# Reading an antibody interface on an ArsR-type protein

The target is an HTH ArsR-type domain-containing protein from Gammaproteobacteria: MVNETDINTDMNQSTKQVAMLAILKALAHPMRLKIIVDLINDEEGAERHCTSFGLTVAKATRSHHFKLLKDVGLISHIDKGNHSLAKLRREELEEEFPGLIRLLKNA

The starting binder is an antibody Fv: VH: EVQLVQSGAEVKKPGASVKVSCKASGYTNEYQAIHWVRQAPGQGLEWIGGIIPGLDFIKYRQKFQGRVTMTADTSTSTVYMELSSLRSEDTAVYYCARPDGGFARELFSLIFAVWGQGTLVTVSS VL: DVQVTQSPSSLSASVGDRVTITCRSSQSLLGSDGKNDLSWYLHKPGKAPQLLIYEASNRASGVPDRFSGSGSGTDFTLTISSLQPEDFATYYCMQSLYFPATFGQGTKVEIK

Here is the predicted structure of the unmutated complex.
């Protein structure tokens, strides 16, 4: 269906479009958006425990949301031995998607 | 450890179809692409296409368009490649492969860090 | 399709030899991000391919220091500084800047 228009397409452009689609799909949920907006509005480099976002849901639901955010590359997990912290991949997002963080900060 | 485990060898007649599975174990990411690559006897490696299960996003090499179908079952972390109207030249070892990494732009990466063990498909009359 | 051509198609070498394999692309592989989208794989019969080098010069995790990649644009080189017994295999370069991704024809490295 799409392949003839792709013959001379730069693969880097295609991977950026796919990454943006994944990011937008992950952000299309109130709790995941809140987590990311909170991280954006934190100090740069902030590392936060997954329970610090004021989410009123079961642990399994919370873990699912963080997994999705990690899977699409919005956050990374920082292993501190007996607990894990979430950190926004701010530098990578600014480099790859200029203006995205600024847009989300104003949401 | 991430592993990709493929279904077993298949023998098919010309004109038939074959469906090869690739199951991810360990850490799974439904937004990360799974690619298919084959090698016919005495030939080099050939990229067939890739699928991102969580986005229902699929790209096929044009040569296979119309004969290949890639699907996914995210509940079992398994992708499938089906090749129809088989010919003797489709005899090959078929591999699934994926990138290693979680940064967003790498979701459809063509840096194949992890490979399945391969599935021999033999097409003979 | 962008063609990548390896040279030589095969070679014989002894343990300890320095081995050089070249890969030439029909179009520049230098992307707009300043990176060369060329990778190198090792393949042994009955085994899955193994990633050695990505982005022309970066070693993949767990790949020994004797493997190095160089080059830019259209001309790329894989070097094995001191060949080991486990290095007898077929080597492939692959371009991934342009759709569809394409592999070189392979270079078989055999024991002398």
């Amino acid at each position: 269906m799409v392949n003839e228009t792709d013959i001379n397409t730069d693969m880097n452009q295609s991977t950026k479009q796919v990454a943006m689609l994944a990011i937008l799909k992950a952000l299309a949920h109130p709790m995941r958006l809140k987590i990311i907006v909170d991280l954006i509005n934190d100090e740069e480099g902030a590392e936060r425990h997954c329970t610090s976002f004021g989410l009123t849901v079961a642990k399994a639901t919370r873990s699912h949301h963080f997994k999705l955010l990690k899977d699409v590359g919005l956050i990374s997990h920082i292993d501190k031995g007996n607990h894990s912290l979430a950190k926004l991949r701010r530098e990578e997002l600014e480099e790859e998607f200029p203006g995205l963080i600024r847009l989300l900060k104003n949401a | 450890e991430v592993q990709l485990v493929q279904s077993g060898a298949e023998v098919k007649k010309p004109g038939a179809s074959v469906k090869v599975s690739c199951k991810a174990s360990g850490y799974t990411n439904e937004y990360q692409a799974i690619h298919w690559v084959r090698q016919a006897p005495g030939q080099g490696l050939e990229w067939i296409g890739g699928i991102i299960p969580g986005l229902d996003f699929i790209k096929y090499r044009q040569k296979f368009q119309g004969r290949v179908t890639m699907t996914a079952d995210t509940s079992t972390s398994t992708v499938y490649m089906e090749l129809s109207s088989l010919r003797s030249e489709d005899t090959a070892v078929y591999y699934c492969a994926r990138p290693d990494g979680g940064f967003a732009r790498e979701l459809f990466s063509l840096i194949f860090a992890v490979w399945g063990q391969g599935t021999l498909v033999t097409v003979s009359s | 399709d962008v063609q990548v051509t390896q040279s030589p198609s095969s070679l014989s070498a002894s343990v300890g030899d320095r081995v050089t394999i070249t890969c030439r692309s029909s179009q520049s592989l230098l992307g707009s991000d300043g990176k060369n989208d060329l990778s190198w794989y090792l393949h042994k019969p009955g085994k899955a391919p193994q990633l050695l080098i990505y982005e022309a010069s970066n070693r993949a995790s767990g790949v020994p220091d004797r493997f190095s990649g160089s080059g830019s644009g259209t001309d790329f080189t894989l070097t094995i500084s001191s060949l080991q017994p486990e290095d007898f295999a077929t080597y492939y370069c692959m371009q991934s800047l342009y759709f569809p991704a394409t592999f070189g024809q392979g270079t078989k490295v055999e024991i002398k």

The site spans the target's N-terminal stretch from Thr9 to Lys25, a patch from Lys67 to Gly73, and a glutamate-rich region from Arg89 to Phe97. Binder residues carry the prefix VH or VL, and all others belong to the target. Numbering is sequential along each chain.

Every structure and every change in binding here comes from computer prediction, with nothing measured at the bench. Each round applies its swaps to the best design so far.

## CDR-H3 and CDR-H2 against the helices

VH Ala104 only grazes Ala19, Ile23, Val72, Gly73 and Phe97. What does VH Ala104→Phe do? It ranks higher and is carried forward. The ring packs against Ile23, Gly73, Glu92, Leu93, Glu96 and Phe97, probably filling a largely hydrophobic pocket that a methyl group leaves mostly empty.

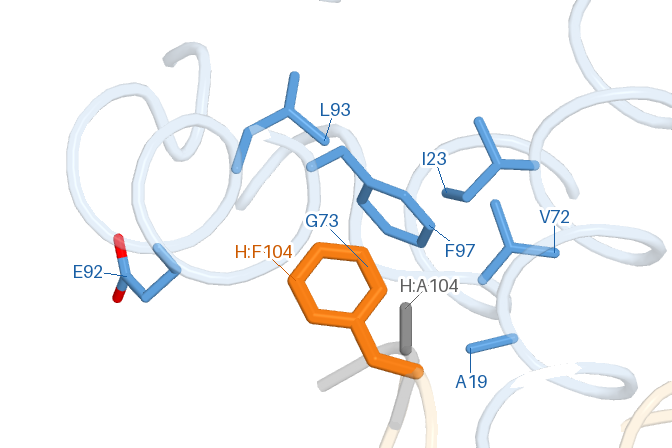
VH Ala104→Phe, with the old side chain gray, the new one orange, and target residues including Ile23, Leu93 and Phe97 blue. In every panel, a dashed line is a polar contact in that particular model; a bond that most other predictions lack is treated as absent in the text.

With that ring lying against Ile23, Leu93 and Phe97, how does VH Phe104→Ile compare? It is predicted to bind more weakly, so phenylalanine stays. Isoleucine touches Ala19, Ile23 and Gly73 but no longer packs against Glu92, Leu93, Glu96 or Phe97. The pocket seems to need reach as well as hydrophobicity.

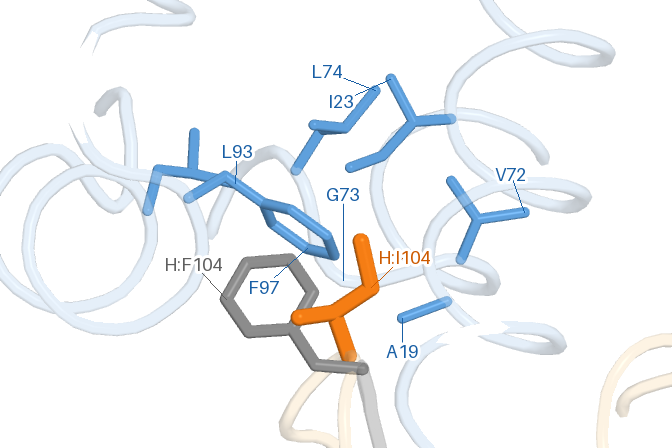
VH Phe104→Ile among Ala19, Ile23, Gly73, Leu93 and Phe97.

What about VH Gly54→Asp + VH Phe104→Val, where the glycine's backbone hydrogen-bonds to Lys25 and the ring occupies the Ile23 pocket? The pair ranks far lower and is dropped. The binder cannot be placed reliably, so there are no new contacts to read. Valine may fall short as isoleucine does, but the blame cannot be divided between the swaps.

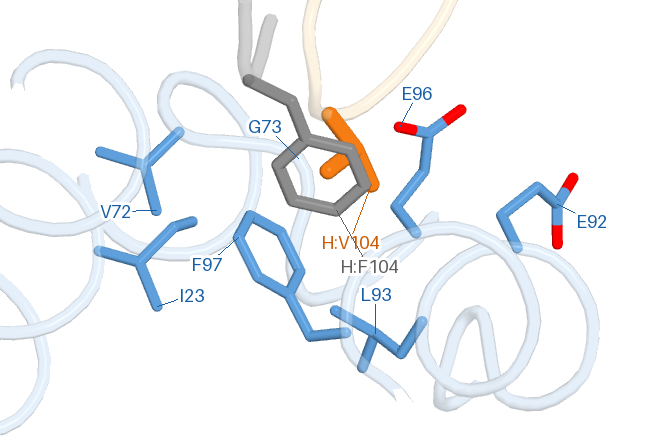
VH Phe104→Val near Ile23, Gly73, Leu93 and Phe97.

VH Leu55 rests on Leu21, Ala22 and Lys25. How does VH Leu55→Tyr fare? The predicted loss is large, and leucine stays. No dependable arrangement of the complex emerges. One possibility is that a long, rigid ring with a polar tip fits poorly this close to the helix.

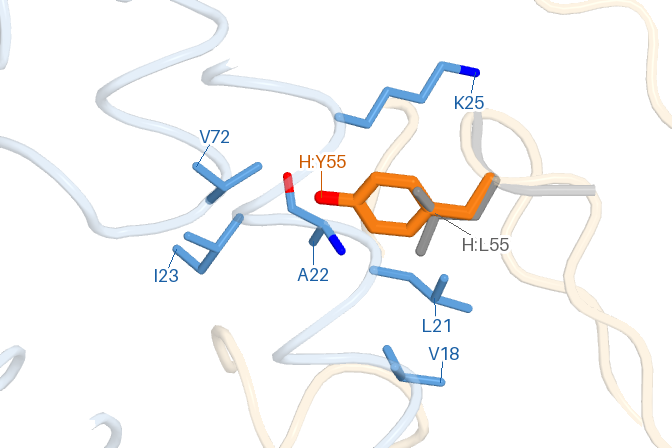
VH Leu55→Tyr, laid onto the earlier design's pose, beside Leu21, Ala22 and Lys25.

## CDR-L3 and the stretch around Met11

VL Phe99 lies against Met11 and shares a backbone hydrogen bond with Thr9. Which way does VL Phe99→Asp move the design? It comes out ahead in the prediction and is kept. Aspartate preserves both interactions and also packs against Thr9. A small polar side chain may suit this loop of the target better than a bulky ring, although no salt bridge appears to explain the gain.

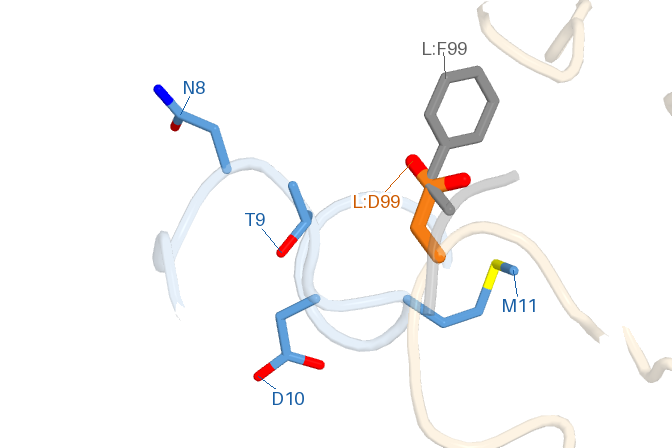
VL Phe99→Asp alongside Asn8, Thr9, Asp10 and Met11.

VL Ser96 just brushes Met11, while VL Asp99 holds Thr9 and Met11. What follows from VL Ser96→Asn + VL Asp99→Gly? The variant falls far behind in the prediction and is set aside. Asparagine still only brushes Met11. Glycine skims Ile7 through Thr9 and Met11 without the backbone bond, and framework residue VH Trp47 loses its packing against Met11. Glycine's flexibility may loosen the pairing of the two backbones, though neither swap is tested alone.

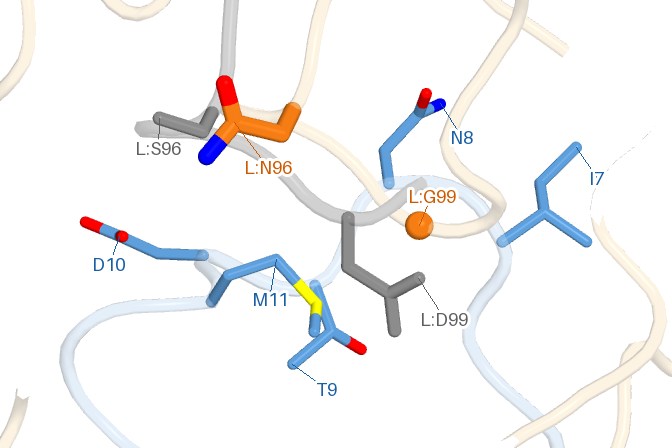
VL Ser96→Asn + VL Asp99→Gly beside the target stretch from Ile7 to Met11.

## The heavy-chain loops near Arg89 and Asp71

VH Phe103 packs against Gly73, Arg89 and Glu92. What would you expect from VH Phe103→Gly? The swap is predicted to boost binding and joins the best design so far. Glycine itself makes little contact, but its neighbors gain. The backbone of VH Gly102 hydrogen-bonds to Arg89, and that of VH Phe104 to the backbone of Gly73. VH Arg105 leaves Thr15 and the like-charged Lys16 and packs against Glu92. Removing the ring probably lets the loop settle more favorably.

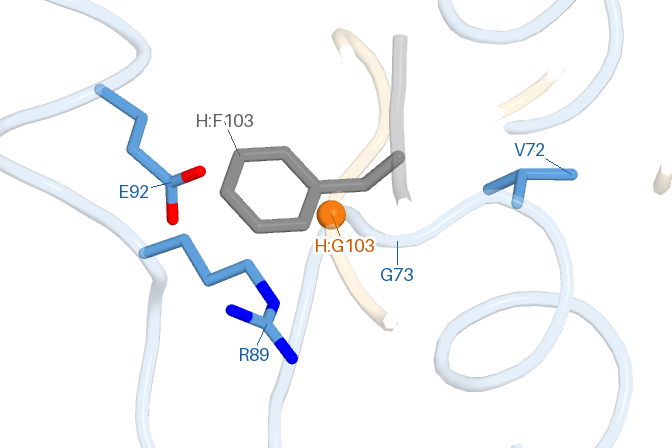
VH Phe103→Gly next to Val72, Gly73, Arg89 and Glu92.

Given that backbone bond to Arg89, what does VH Gly102→Glu bring? The ranking is essentially unchanged, and the swap is not adopted. Glutamate forms a salt bridge with Arg89, but VH Phe104 loses its bond to Gly73 and VH Arg105 its salt bridge to Glu92. The gain and the losses plausibly cancel.

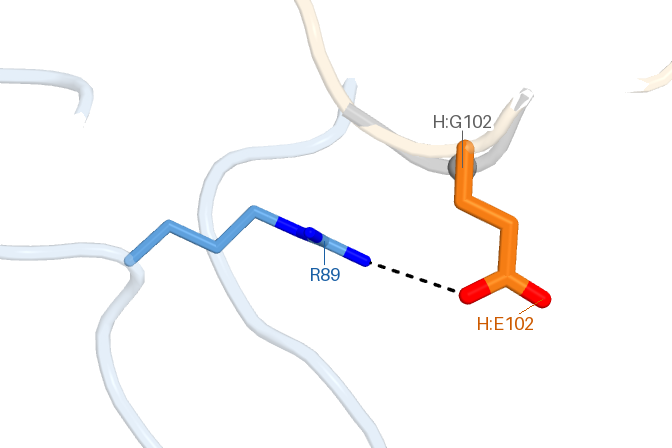
VH Gly102→Glu facing Arg89.

In CDR-H1, VH Asn29 leans on Asp71 and hydrogen-bonds to its backbone. Where does VH Asn29→Tyr land? It ranks lower, so asparagine remains. Tyrosine keeps the packing but not the bond, and the contacts of VH Glu30 and VH Tyr31 rearrange, the latter trading Lys25, Leu68 and Asp71 for Ala22. The short amide seems better shaped to meet the target's backbone.

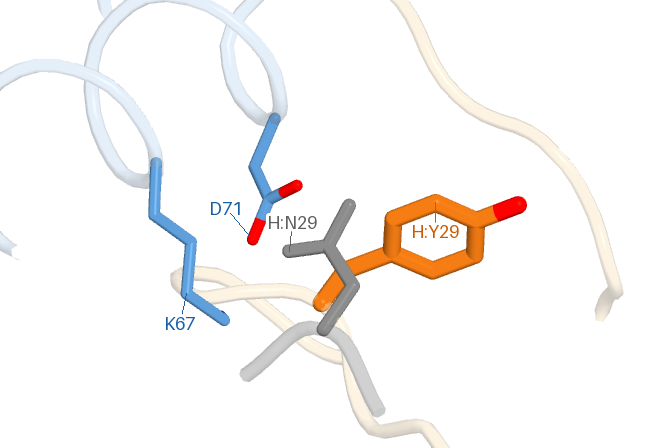
VH Asn29→Tyr near Lys67 and Asp71.

## Side chains around Met11

VL Leu97 has only glancing contact with Thr9, Met11 and Asn12. How does VL Leu97→Val turn out? The prediction holds about level, and leucine is retained. Valine shows a backbone bond to Met11, but so does leucine in the starting design, which suggests that either side chain allows it.

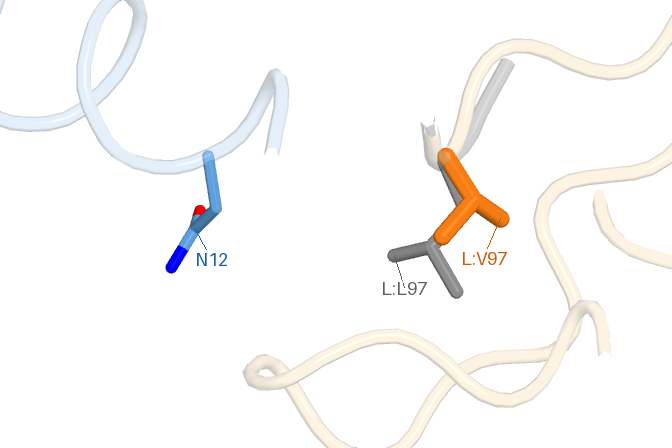
VL Leu97→Val beside Asn12.

VH Leu110 presses against Met11. What happens with VH Leu110→Phe? Predicted binding hardly moves, so the swap is left out. The ring also packs against Met11, while VH Gly54 loses its bond to Lys25 and VH Phe108 its contact with Ser14. Either hydrophobic residue apparently serves, and the extra bulk finds no new partner.

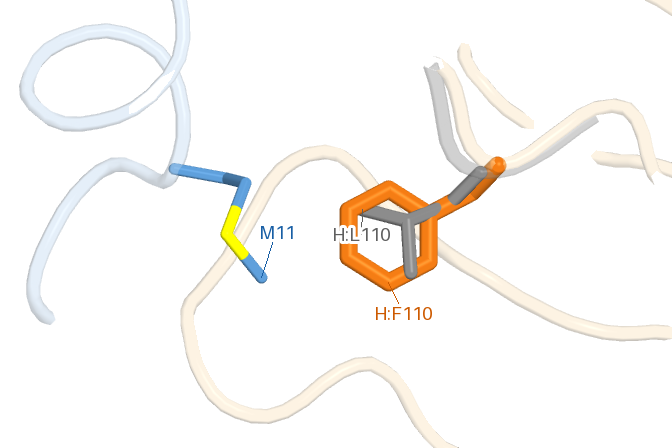
VH Leu110→Phe next to Met11.

VL Tyr98 scarcely reaches Met11, and VH Gly102 has its backbone bond to Arg89. What of VH Gly102→Thr + VL Tyr98→Phe? The pair roughly ties with the best design so far and is not kept. Threonine also hydrogen-bonds to Arg89, and phenylalanine stays at the fringe of Met11. Such similar contacts probably explain the similar ranking.

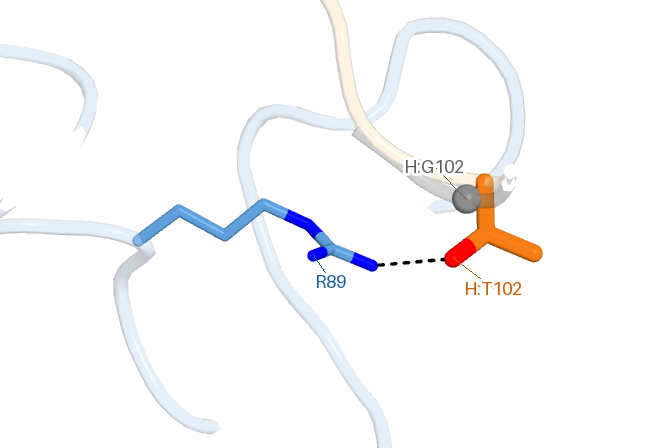
VH Gly102→Thr facing Arg89.

## The Ser14 to Lys25 helix and its surroundings

VH Tyr27 hydrogen-bonds to Asp71, and VH Leu55 covers Leu21, Ala22 and Lys25. How does VH Tyr27→Gln + VH Leu55→Ile rank? It ranks about the same, and neither swap is taken up. Glutamine finds no lasting partner, while isoleucine packs against Val18, Leu21 and Ala22. Either the tyrosine's bond matters little or isoleucine makes up for it.

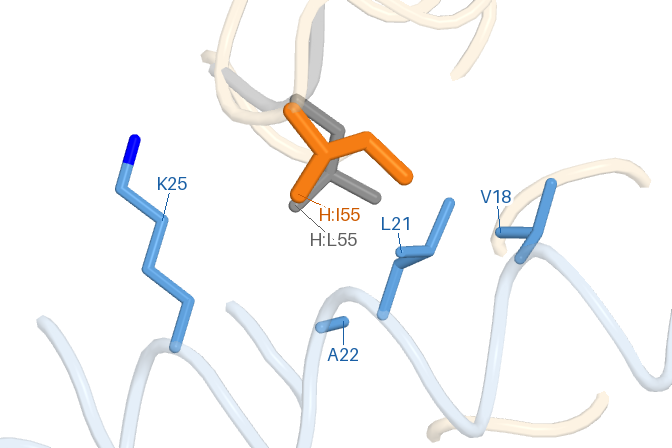
VH Leu55→Ile along Val18, Leu21, Ala22 and Lys25.

VH Lys59 lies against Met11, whereas VL Ser32 has no consistent contact with the target. What comes of VH Lys59→Val + VL Ser32→Leu? The pair is predicted to diminish binding sharply and is discarded. The modelled complex is too uncertain to show why. Valine may lack lysine's reach, or leucine may crowd CDR-L1.

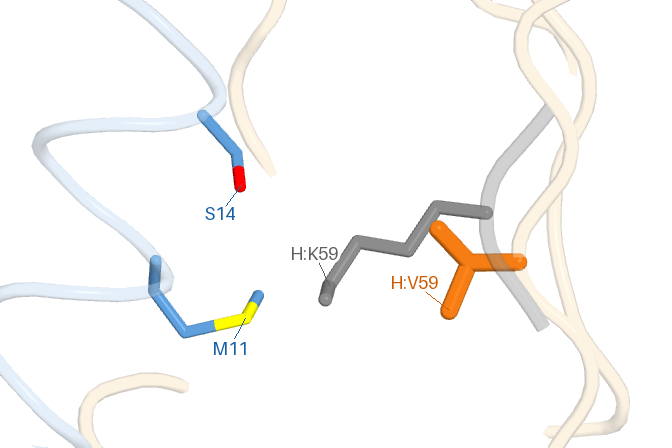
VH Lys59→Val near Met11 and Ser14.

VH Phe104 fills its pocket and bonds to Gly73, while VH Phe112 makes no regular contact with the target. What is the effect of VH Phe104→Val + VH Phe112→Asp? The result is a large predicted loss, and both phenylalanines stay. There is no trustworthy placement to inspect. Valine may underfill the pocket, and a charge at the base of CDR-H3 could disturb the loop, but this round cannot separate the two.

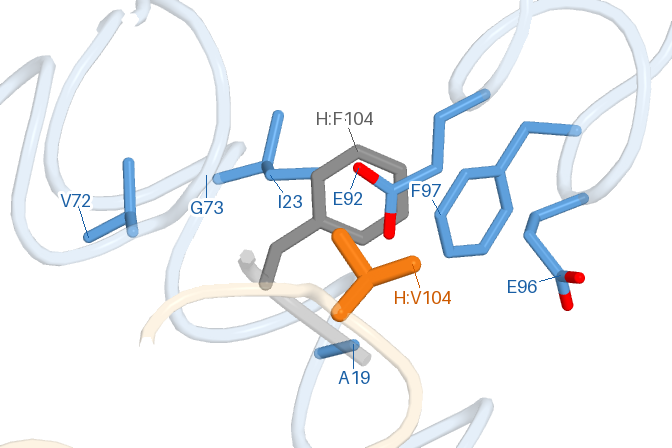
VH Phe104→Val among Ala19, Ile23, Gly73 and Phe97.

VH Phe108 sits on Ser14 and Val18, and VH Gly102 meets Arg89 through its backbone. Where does VH Gly102→Glu + VH Phe108→Trp lead? This variant is predicted to bind more tightly, and both swaps are kept. Tryptophan covers Thr15 as well as Ser14 and Val18. Glutamate bridges to Arg89, again at the cost of the Gly73 bond and the Glu92 salt bridge, and VH Arg105 now packs against Glu95. Since glutamate alone makes no clear difference, the broader indole ring probably supplies the gain, perhaps in cooperation with it.

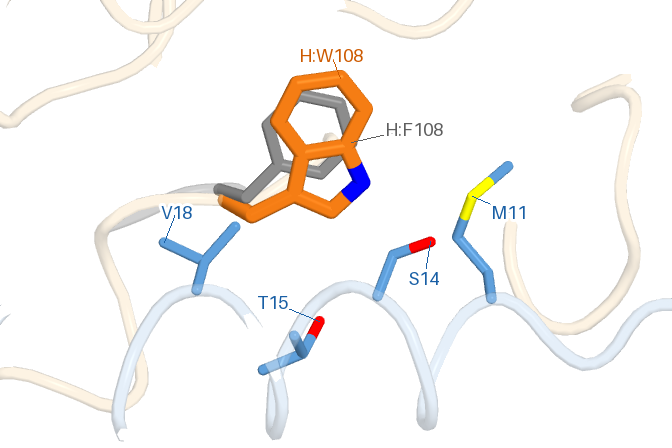
VH Phe108→Trp beside Met11, Ser14, Thr15 and Val18.

## The whole interface

The best design overall carries VH Gly102→Glu + VH Phe103→Gly + VH Ala104→Phe + VH Phe108→Trp + VL Phe99→Asp. It ranks far higher than the start, and its interface is predicted with confidence.

Its sequence is: VH: EVQLVQSGAEVKKPGASVKVSCKASGYTNEYQAIHWVRQAPGQGLEWIGGIIPGLDFIKYRQKFQGRVTMTADTSTSTVYMELSSLRSEDTAVYYCARPDGEGFRELWSLIFAVWGQGTLVTVSS VL: DVQVTQSPSSLSASVGDRVTITCRSSQSLLGSDGKNDLSWYLHKPGKAPQLLIYEASNRASGVPDRFSGSGSGTDFTLTISSLQPEDFATYYCMQSLYDPATFGQGTKVEIK

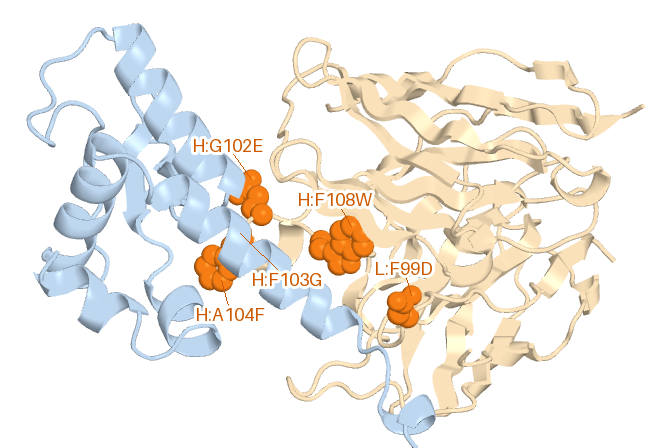
The final complex, with the target pale blue, the binder pale orange, and side chains that differ from the start as orange spheres.

So what does this target want? The predictions favor aromatic rings in two places: VH Phe104 in the pocket lined by Ile23, Leu93 and Phe97, and probably VH Trp108 across Ser14, Thr15 and Val18. They prefer glycine to phenylalanine at VH 103. Nearby, VH Arg105 pairs with Glu95 and Glu96, while glycine, threonine or glutamate at VH 102 can each engage Arg89.

Elsewhere, the predictions favor an aliphatic residue at VH 55, asparagine at VH 29 for the backbone of Asp71, and a small polar side chain such as aspartate at VL 99. The modelled cradle around Met11 also draws on VH Trp47, VH Lys59 and a hydrophobic residue at VH 110.

They argue against smaller side chains at VH 104 and tyrosine at VH 29 or VH 55. Aspartate at VH 54 or VH 112, valine at VH 59, leucine at VL 32, asparagine at VL 96 and glycine at VL 99 also call for caution, although each appears only within a pair that ranks far lower.